The target is Auxin-induced protein 15A-like, from Mesangiospermae.

Target sequence: MLYYDSVAEMPKNQSDEQRRTAPKGHFVVYVGSSRRRFVVPTSYLKNPNFQQLLEESAEEYGFNNPMGIVLPCDESTFERLTAFLDRCSS

Starting binder sequence: NPKKKKYEKILIRFADEILWLFAWLKKSSDPEEREVYKILKDMIGSIKDDESLDEAIEKMVEKLPVEKLELIIKVLKEQREKYQKKHQ

Here is the predicted structure of the unmutated complex.
């Protein structure tokens, strides 16, 4: 099996509706044990606090999660972070 | 350049994994991994407010020589293999 053929078989057959409903300039993350879906601005990727959360995500969930990006914080912690980031970004 | 177009398609198809790689490589001390991290950090830092990750990747591919694209793909493949072994 060719390497990129097996990677092409990775589940991008997820509900395209969930991923495709994000507006331009946004992406989808899943938060906490409930995997609650959040749509966030791509500008969050520039912020060091959000990058720290991505680092924690990579250590805990890595490539093993075909849903995409799962963040290891609870919903209330994430909502406080988004409020802070929104004040810093815009 | 047909190799550039091929690598662009691969990188866009795995855009979520590129984000994972960016976060994963932040603490790496390996010279090749440090090079890839710097490339991805620059791409992330240049994302415009209304730009998708796919569009940012397209711009990165346009600016980089083929050798750098090959390096990113090589490092991605290596990290996927390491992760798969750890998860067995």
């Amino acid at each position: 099996m060719l390497y990129y053929d097996s990677v092409a078989e990775m589940p991008k057959n997820q509900s395209d509706e969930q991923r495709r409903t994000a507006p331009k300039g946004h992406f989808v993350v899943y938060v906490g044990s409930s995997r609650r879906r959040f749509v966030v601005p791509t500008s969050y990727l520039k912020n060091p606090n959000f990058q720290q959360l991505l680092e924690e995500s990579a250590e805990e969930y890595g490539f093993n999660n075909p849903m995409g990006i799962v963040l290891p914080c609870d919903e209330s912690t994430f909502e406080r972070l988004t409020a802070f980031l929104d004040r810093c970004s815009s | 350049n047909p190799k550039k177009k091929k690598y662009e398609k691969i990188l866009i198809r795995f855009a979520d994994e590129i984000l994972w790689l960016f976060a994963w490589l932040k603490k790496s001390s390996d010279p090749e991994e440090r090079e890839v991290y710097k490339i991805l950090k620059d791409m992330i830092g240049s994302i415009k407010d209304d730009e998708s990750l796919d569009e940012a990747i397209e711009k990165m591919v346009e600016k980089l020589p083929v050798e750098k694209l090959e390096l990113i793909i090589k490092v991605l493949k290596e990290q996927r293999e390491k992760y798969q072994k750890k998860h067995q």

Every structure and outcome here is a computed prediction, and none has been tested in the lab.

## Candidate 1: Leu19Val

Q: Does Leu19Val, in the binder's first helix, strengthen binding?

A: No, predicted binding stays about the same, so the starting design remains the parent, the best design so far. Leu19 rests against the target's hydrophobic Leu45 and Ile69. The smaller valine keeps both and adds target Leu54, so either greasy side chain seems to serve. Nearby, binder Asp16 loses its salt bridge to target Arg19.

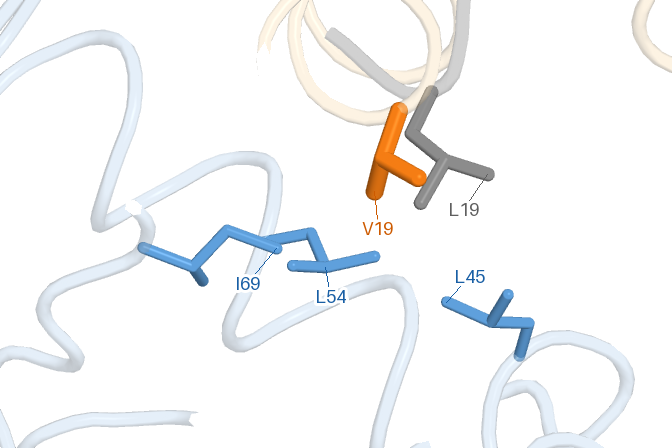
Leu19Val beside target Leu45, Leu54 and Ile69, with the old side chain gray, the new one orange and the target's residues blue. Throughout, dashed lines are the polar contacts of just the one model drawn; the description keeps to bonds found in a majority of the models.

## Candidate 2: Ile47Tyr and Asp50Gln

Q: Evaluate the loop replacements Ile47Tyr and Asp50Gln: better binder, worse binder, or equivalent?

A: A worse binder, by prediction, and neither is kept. The backbone of Ile47 hydrogen-bonds to target Lys46. Tyrosine gives up that bond and lies against target Thr42 and Leu45, while position 50 only grazes the target either way. The bulky ring may reseat the loop, though the pair leaves the cause open.

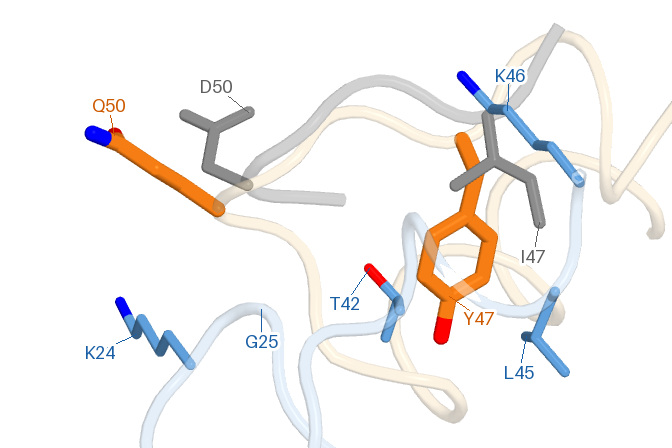
Ile47Tyr and Asp50Gln with target Lys24, Gly25, Thr42, Leu45 and Lys46.

## Candidate 3: Gly45Tyr and Lys77Trp

Q: Is Gly45Tyr with Lys77Trp something I'd regret ordering, binding-wise?

A: No, it improves predicted binding and becomes the parent. In the binder's second helix, Gly45 hardly reaches target Lys46, whereas tyrosine leans on it and hydrogen-bonds to its backbone. In the fourth helix, position 77 trades contact with target Tyr3 for Tyr4 and Val7. Both aromatic side chains offer more surface to bury, and either could be behind the gain.

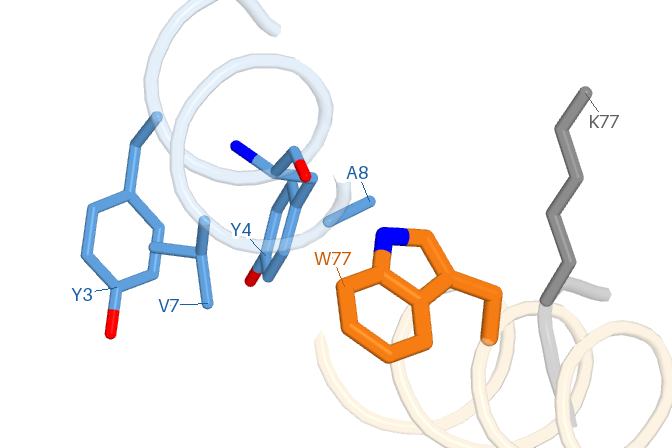
Lys77Trp with target Tyr3, Tyr4, Val7 and Ala8.

## Candidate 4: Lys9Gly, Phe14Val and Tyr83Ala

Q: Do Lys9Gly, Phe14Val and Tyr83Ala tighten the binder's hold?

A: No, modelled binding is about the same, and the parent stays. In the first helix, position 9 has no lasting partner before or after, and valine drops Phe14's contact with target Val7. In the fourth, alanine gives up Tyr83's hydrogen bonds to the backbone of target Glu59 and Gly62. These contacts appear dispensable in this parent.

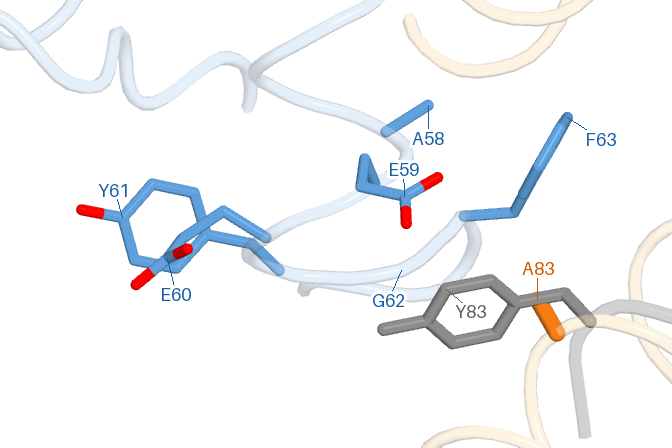
Tyr83Ala with the target stretch from Ala58 to Phe63.

## Candidate 5: Phe14Asn, Glu17Asn and Trp77Lys

Q: Evaluate Phe14Asn, Glu17Asn and Trp77Lys together: better, worse, or equivalent?

A: A better binder in the prediction, and all three carry forward. In the first helix, Glu17 already touches target Phe63 and hydrogen-bonds to the backbone of target Asn64. Asparagine, whose amide can both donate and accept, does the same and adds a further bond to Asn64. Position 14 moves from target Val7 to Met10, and the restored Lys77 merely brushes target Ser6 and Val7. The added bond may help, but no replacement is tested alone.

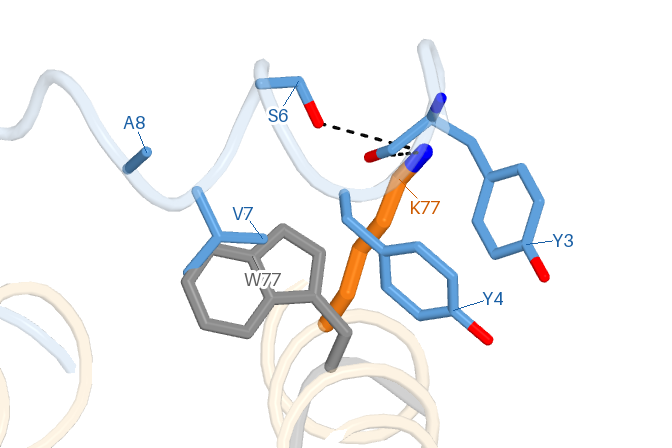
Trp77Lys with target Tyr3, Tyr4, Ser6, Val7 and Ala8.

## Candidate 6: Ala23Asp and Glu70Leu

Q: Would I regret ordering Ala23Asp with Glu70Leu?

A: Probably; predicted binding gets far worse, and the parent stays. Ala23, in the first helix, nestles against target Leu54 and Glu55. Aspartate loses Leu54 and sits against target Gln51 and Glu55, putting one negative charge beside another. That looks the likelier problem, although Leu70 in the fourth helix also changes things, reaching target Tyr4 where glutamate had no regular partner.

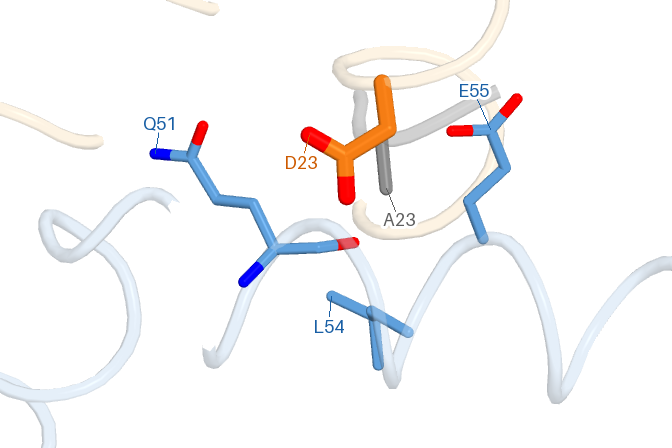
Ala23Asp with target Gln51, Leu54 and Glu55.

## Candidate 7: Trp20Lys

Q: Does Trp20Lys, in the first helix, strengthen binding?

A: Yes, predicted binding is far stronger, and this is the new parent. Tryptophan spreads across the target from Leu54 to Ile69. Lysine covers less, keeping target Ser57, Ala58 and Phe63, and hydrogen-bonds to the backbone of target Gly62. Meanwhile, binder Leu21 reaches target Phe63, and binder Asn17 now bonds to the backbone of Phe63 instead of Asn64.

This replacement comes alone, so it earns the credit. A slim, flexible chain may let the target loop settle closer, and a positive charge plausibly suits a region lined with glutamates.

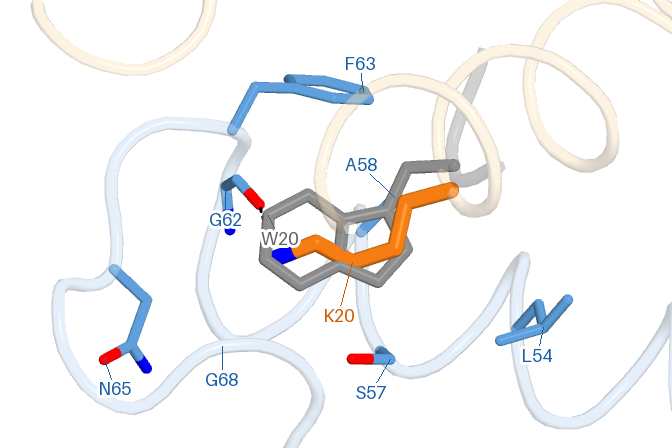
Trp20Lys with target Leu54, Ser57, Ala58, Gly62, Phe63, Asn65 and Gly68.

## Candidate 8: Lys20Gln, Asp49Thr and Arg80Leu

Q: Evaluate Lys20Gln, Asp49Thr and Arg80Leu: better binder, worse binder, or equivalent?

A: A far worse binder, as modelled, and it is dropped. The binder shifts on the target, and none of the new side chains finds a stable partner. Gone are Lys20's bond to target Gly62 and the hold of fourth-helix Arg80 on target Phe63 and Asn64. The binder's loop residue Asp49 was only lightly engaged, so losing one or both positive side chains is the likelier cause.

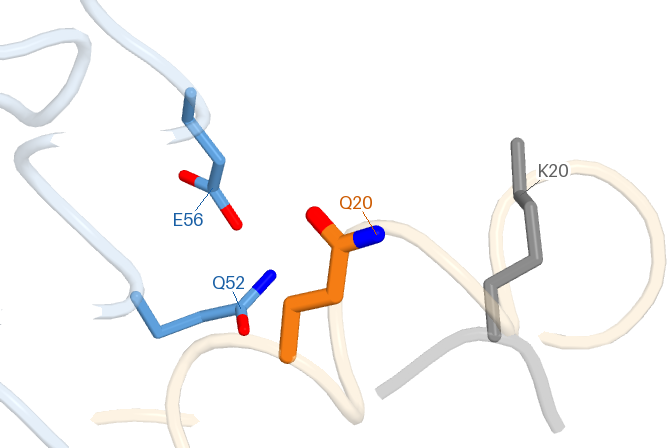
Lys20Gln with target Gln52 and Glu56, the old binder laid onto the new pose.

## Candidate 9: Glu51Asp and Glu55Asp

Q: Is a binder with Glu51Asp and Glu55Asp an order I'd regret?

A: Not really; expected binding is essentially unchanged, and the parent stays. Binder position 51, in a loop, bonds backbone to backbone with target Gly25, which needs no particular side chain. Binder position 55, in the third helix, keeps its charge and its salt bridge to target Lys24. The shorter acids seem to do the same jobs.

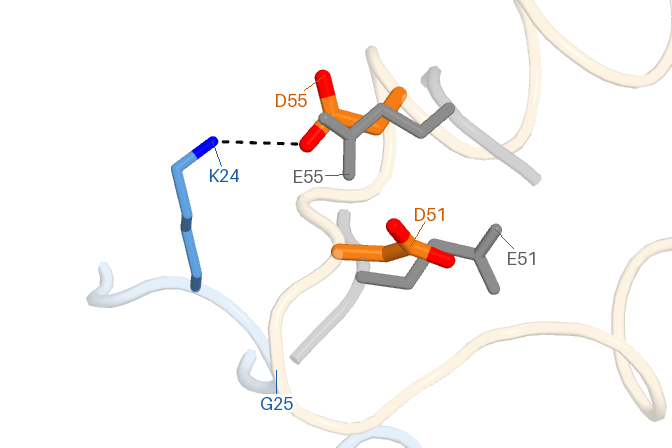
Binder replacements Glu51Asp and Glu55Asp with target Lys24 and Gly25.

## Candidate 10: Ser52Glu

Q: Does the loop replacement Ser52Glu make binding stronger?

A: No, computed binding stays about level, and serine is retained. Ser52 skims target Lys24 and Gly25. The longer glutamate settles against Lys24, but binder Glu55 loses its salbridge to that same lysine. One interaction may simply offset the other.

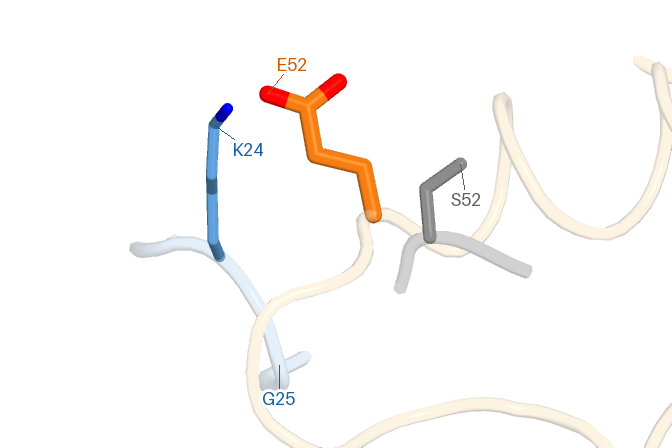
Ser52Glu with target Lys24 and Gly25.

## Candidate 11: Lys26Met and Ile47Val

Q: Evaluate Lys26Met with Ile47Val: better, worse, or equivalent?

A: Equivalent in predicted binding, so the parent stands. Methionine lacks the amine with which first-helix Lys26 hydrogen-bonds to target Gln51, and that bond disappears at no evident cost. In the loop, valine touches target Thr42 just as isoleucine does, suggesting that a compact branched side chain is enough there.

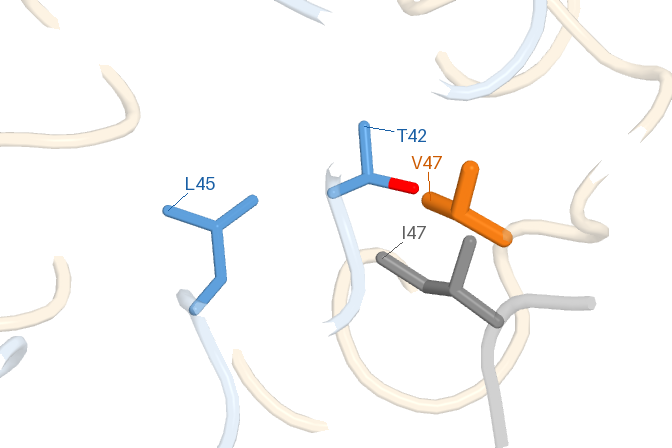
Ile47Val with target Thr42 and Leu45.

## Candidate 12: Ala23Tyr and Tyr83Lys

Q: Binding-wise, would I regret ordering Ala23Tyr with Tyr83Lys?

A: Probably; modelled binding gets far worse, and neither is kept. Tyr23 retains alanine's partners and adds a hydrogen bond to the backbone of target Leu45, but its neighbors suffer: binder Phe22 and Lys26 lose target Gln51, and binder Trp24 loses target Glu55. At position 83, the hydrogen bond moves from the backbone of target Glu60 to that of Glu59. Since an earlier parent tolerated losing Tyr83, crowding at 23 is the more plausible explanation.

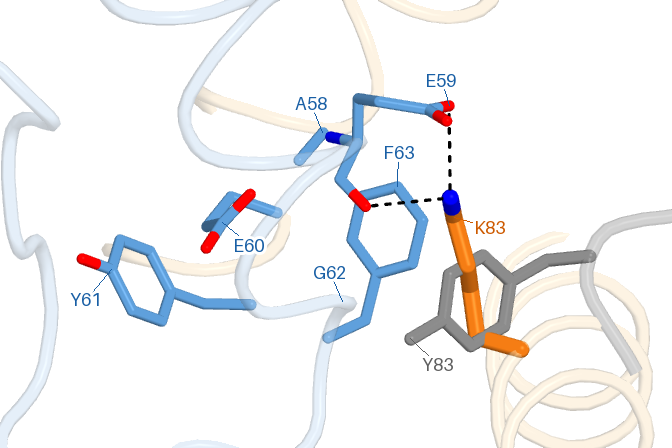
Tyr83Lys with the target stretch from Ala58 to Phe63.

## Candidate 13: Asp16Phe, Lys20Gln and Asp50Glu

Q: Do Asp16Phe, Lys20Gln and Asp50Glu strengthen binding?

A: No, the prediction is far worse, and the parent stays. In the parent's first helix, Asp16 lies against target Gly68 and Ile69 and Lys20 bonds to target Gly62, while Asp50 in the loop scarcely meets target Lys24. The candidate cannot be placed reliably, so there are no new contacts to interpret. Lys20Gln also appears in candidate 8, which makes it a suspect without clearing the others.

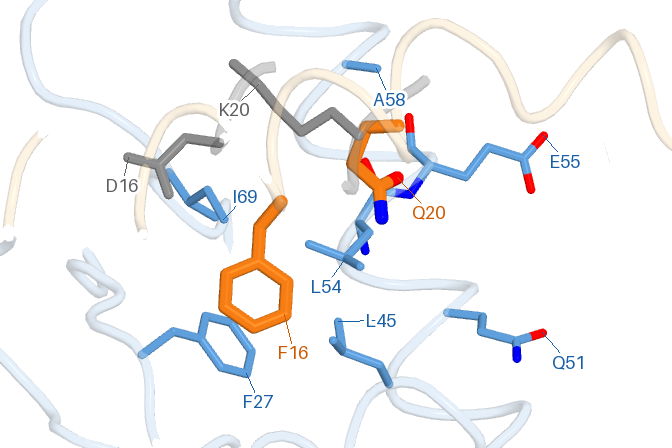
Lys20Gln and Asp16Phe laid onto the parent's pose, with target residues including Phe27, Leu54, Ala58 and Ile69.

## Candidate 14: Asn17His and His87Asp

Q: Evaluate Asn17His with His87Asp: better binder, worse binder, or equivalent?

A: A far worse binder by prediction, and it is set aside. Asn17 touches target Phe63 and hydrogen-bonds to its backbone, whereas His87, at the end of the fourth helix, only grazes target Glu59. No trustworthy binding arrangement emerges for this candidate. A histidine ring may fit poorly where the small amide sits, though an acid near Glu59 could also hurt.

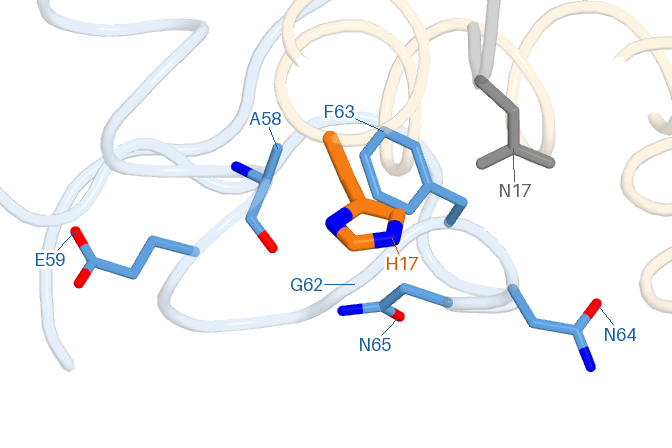
Asn17His laid onto the parent's pose, with target Ala58, Glu59 and Gly62 through Asn65.

## Candidate 15: Leu21Ala, Lys27Ala and Leu76Val

Q: Are Leu21Ala, Lys27Ala and Leu76Val a set I'd regret ordering?

A: Probably; predicted binding gets worse, and the parent stays. Leu21 in the first helix and Leu76 in the fourth both press against target Phe63. Shortening them leaves little of that contact, and binder Arg80 loses its bond to Phe63's backbone. Loop position 27 gives up only a faint touch on target Glu55, so a looser hydrophobic cradle for Phe63 is the likely reason.

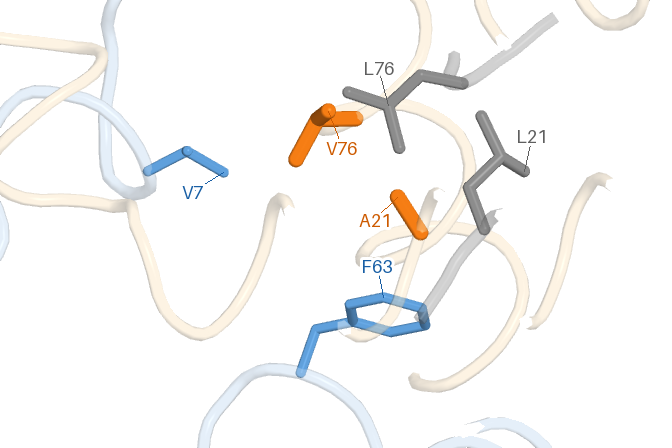
Leu21Ala and Leu76Val with target Val7 and Phe63.

## Candidate 16: Asp16Leu

Q: Does Asp16Leu, in the first helix, strengthen binding?

A: No, computed binding stays about the same, and aspartate is retained. Leucine keeps the contacts with target Gly68 and Ile69 and adds target Phe27, a natural partner for a hydrophobic side chain. Binder Arg80 also gains a hydrogen bond to target Asn64. The contacts do not explain why no benefit follows.

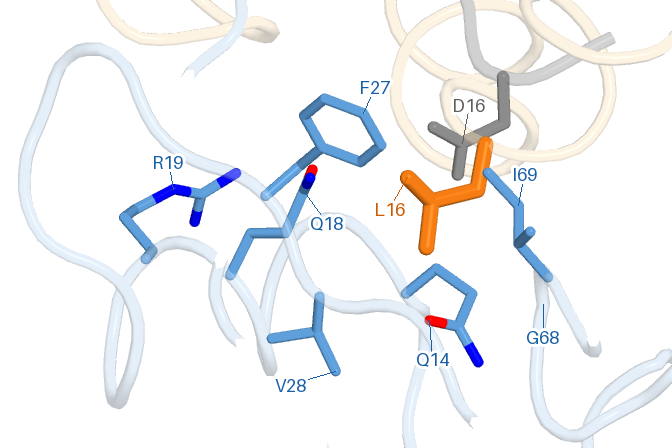
Asp16Leu with target residues including Arg19, Phe27, Gly68 and Ile69.

## What the predictions favor

The best design is candidate 7, predicted to bind far better than the start. It carries Phe14Asn, Glu17Asn, Trp20Lys and Gly45Tyr, with position 77 back at lysine.

Final binder sequence: NPKKKKYEKILIRNADNILKLFAWLKKSSDPEEREVYKILKDMIYSIKDDESLDEAIEKMVEKLPVEKLELIIKVLKEQREKYQKKHQ

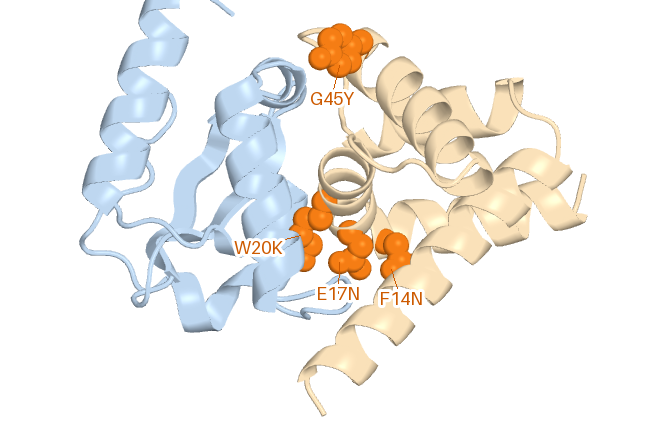
The whole final complex, with the target pale blue, the binder pale orange and the side chains that differ from the start as orange spheres.

The predictions favor a binder built around the target's Gly62 and Phe63. The clearest preference is for lysine at binder position 20, reaching the backbone of Gly62. Evidence from combined replacements also supports a small amide at 17, arginine at 80 and full-length leucines at 21 and 76, all gathered around Phe63.

Elsewhere, the predictions favor a small, uncharged residue at binder position 23, facing target Leu54 and Glu55, and possibly tyrosine at 45, against target Lys46. Modest hydrophobic side chains suit binder positions 19 and 47, and either acid serves at 51 and 55.

The changes to avoid, each seen only alongside other replacements, are bulk or negative charge at 23, glutamine at 20, histidine at 17, a large ring at 47, and trimming the side chains that enclose target Phe63.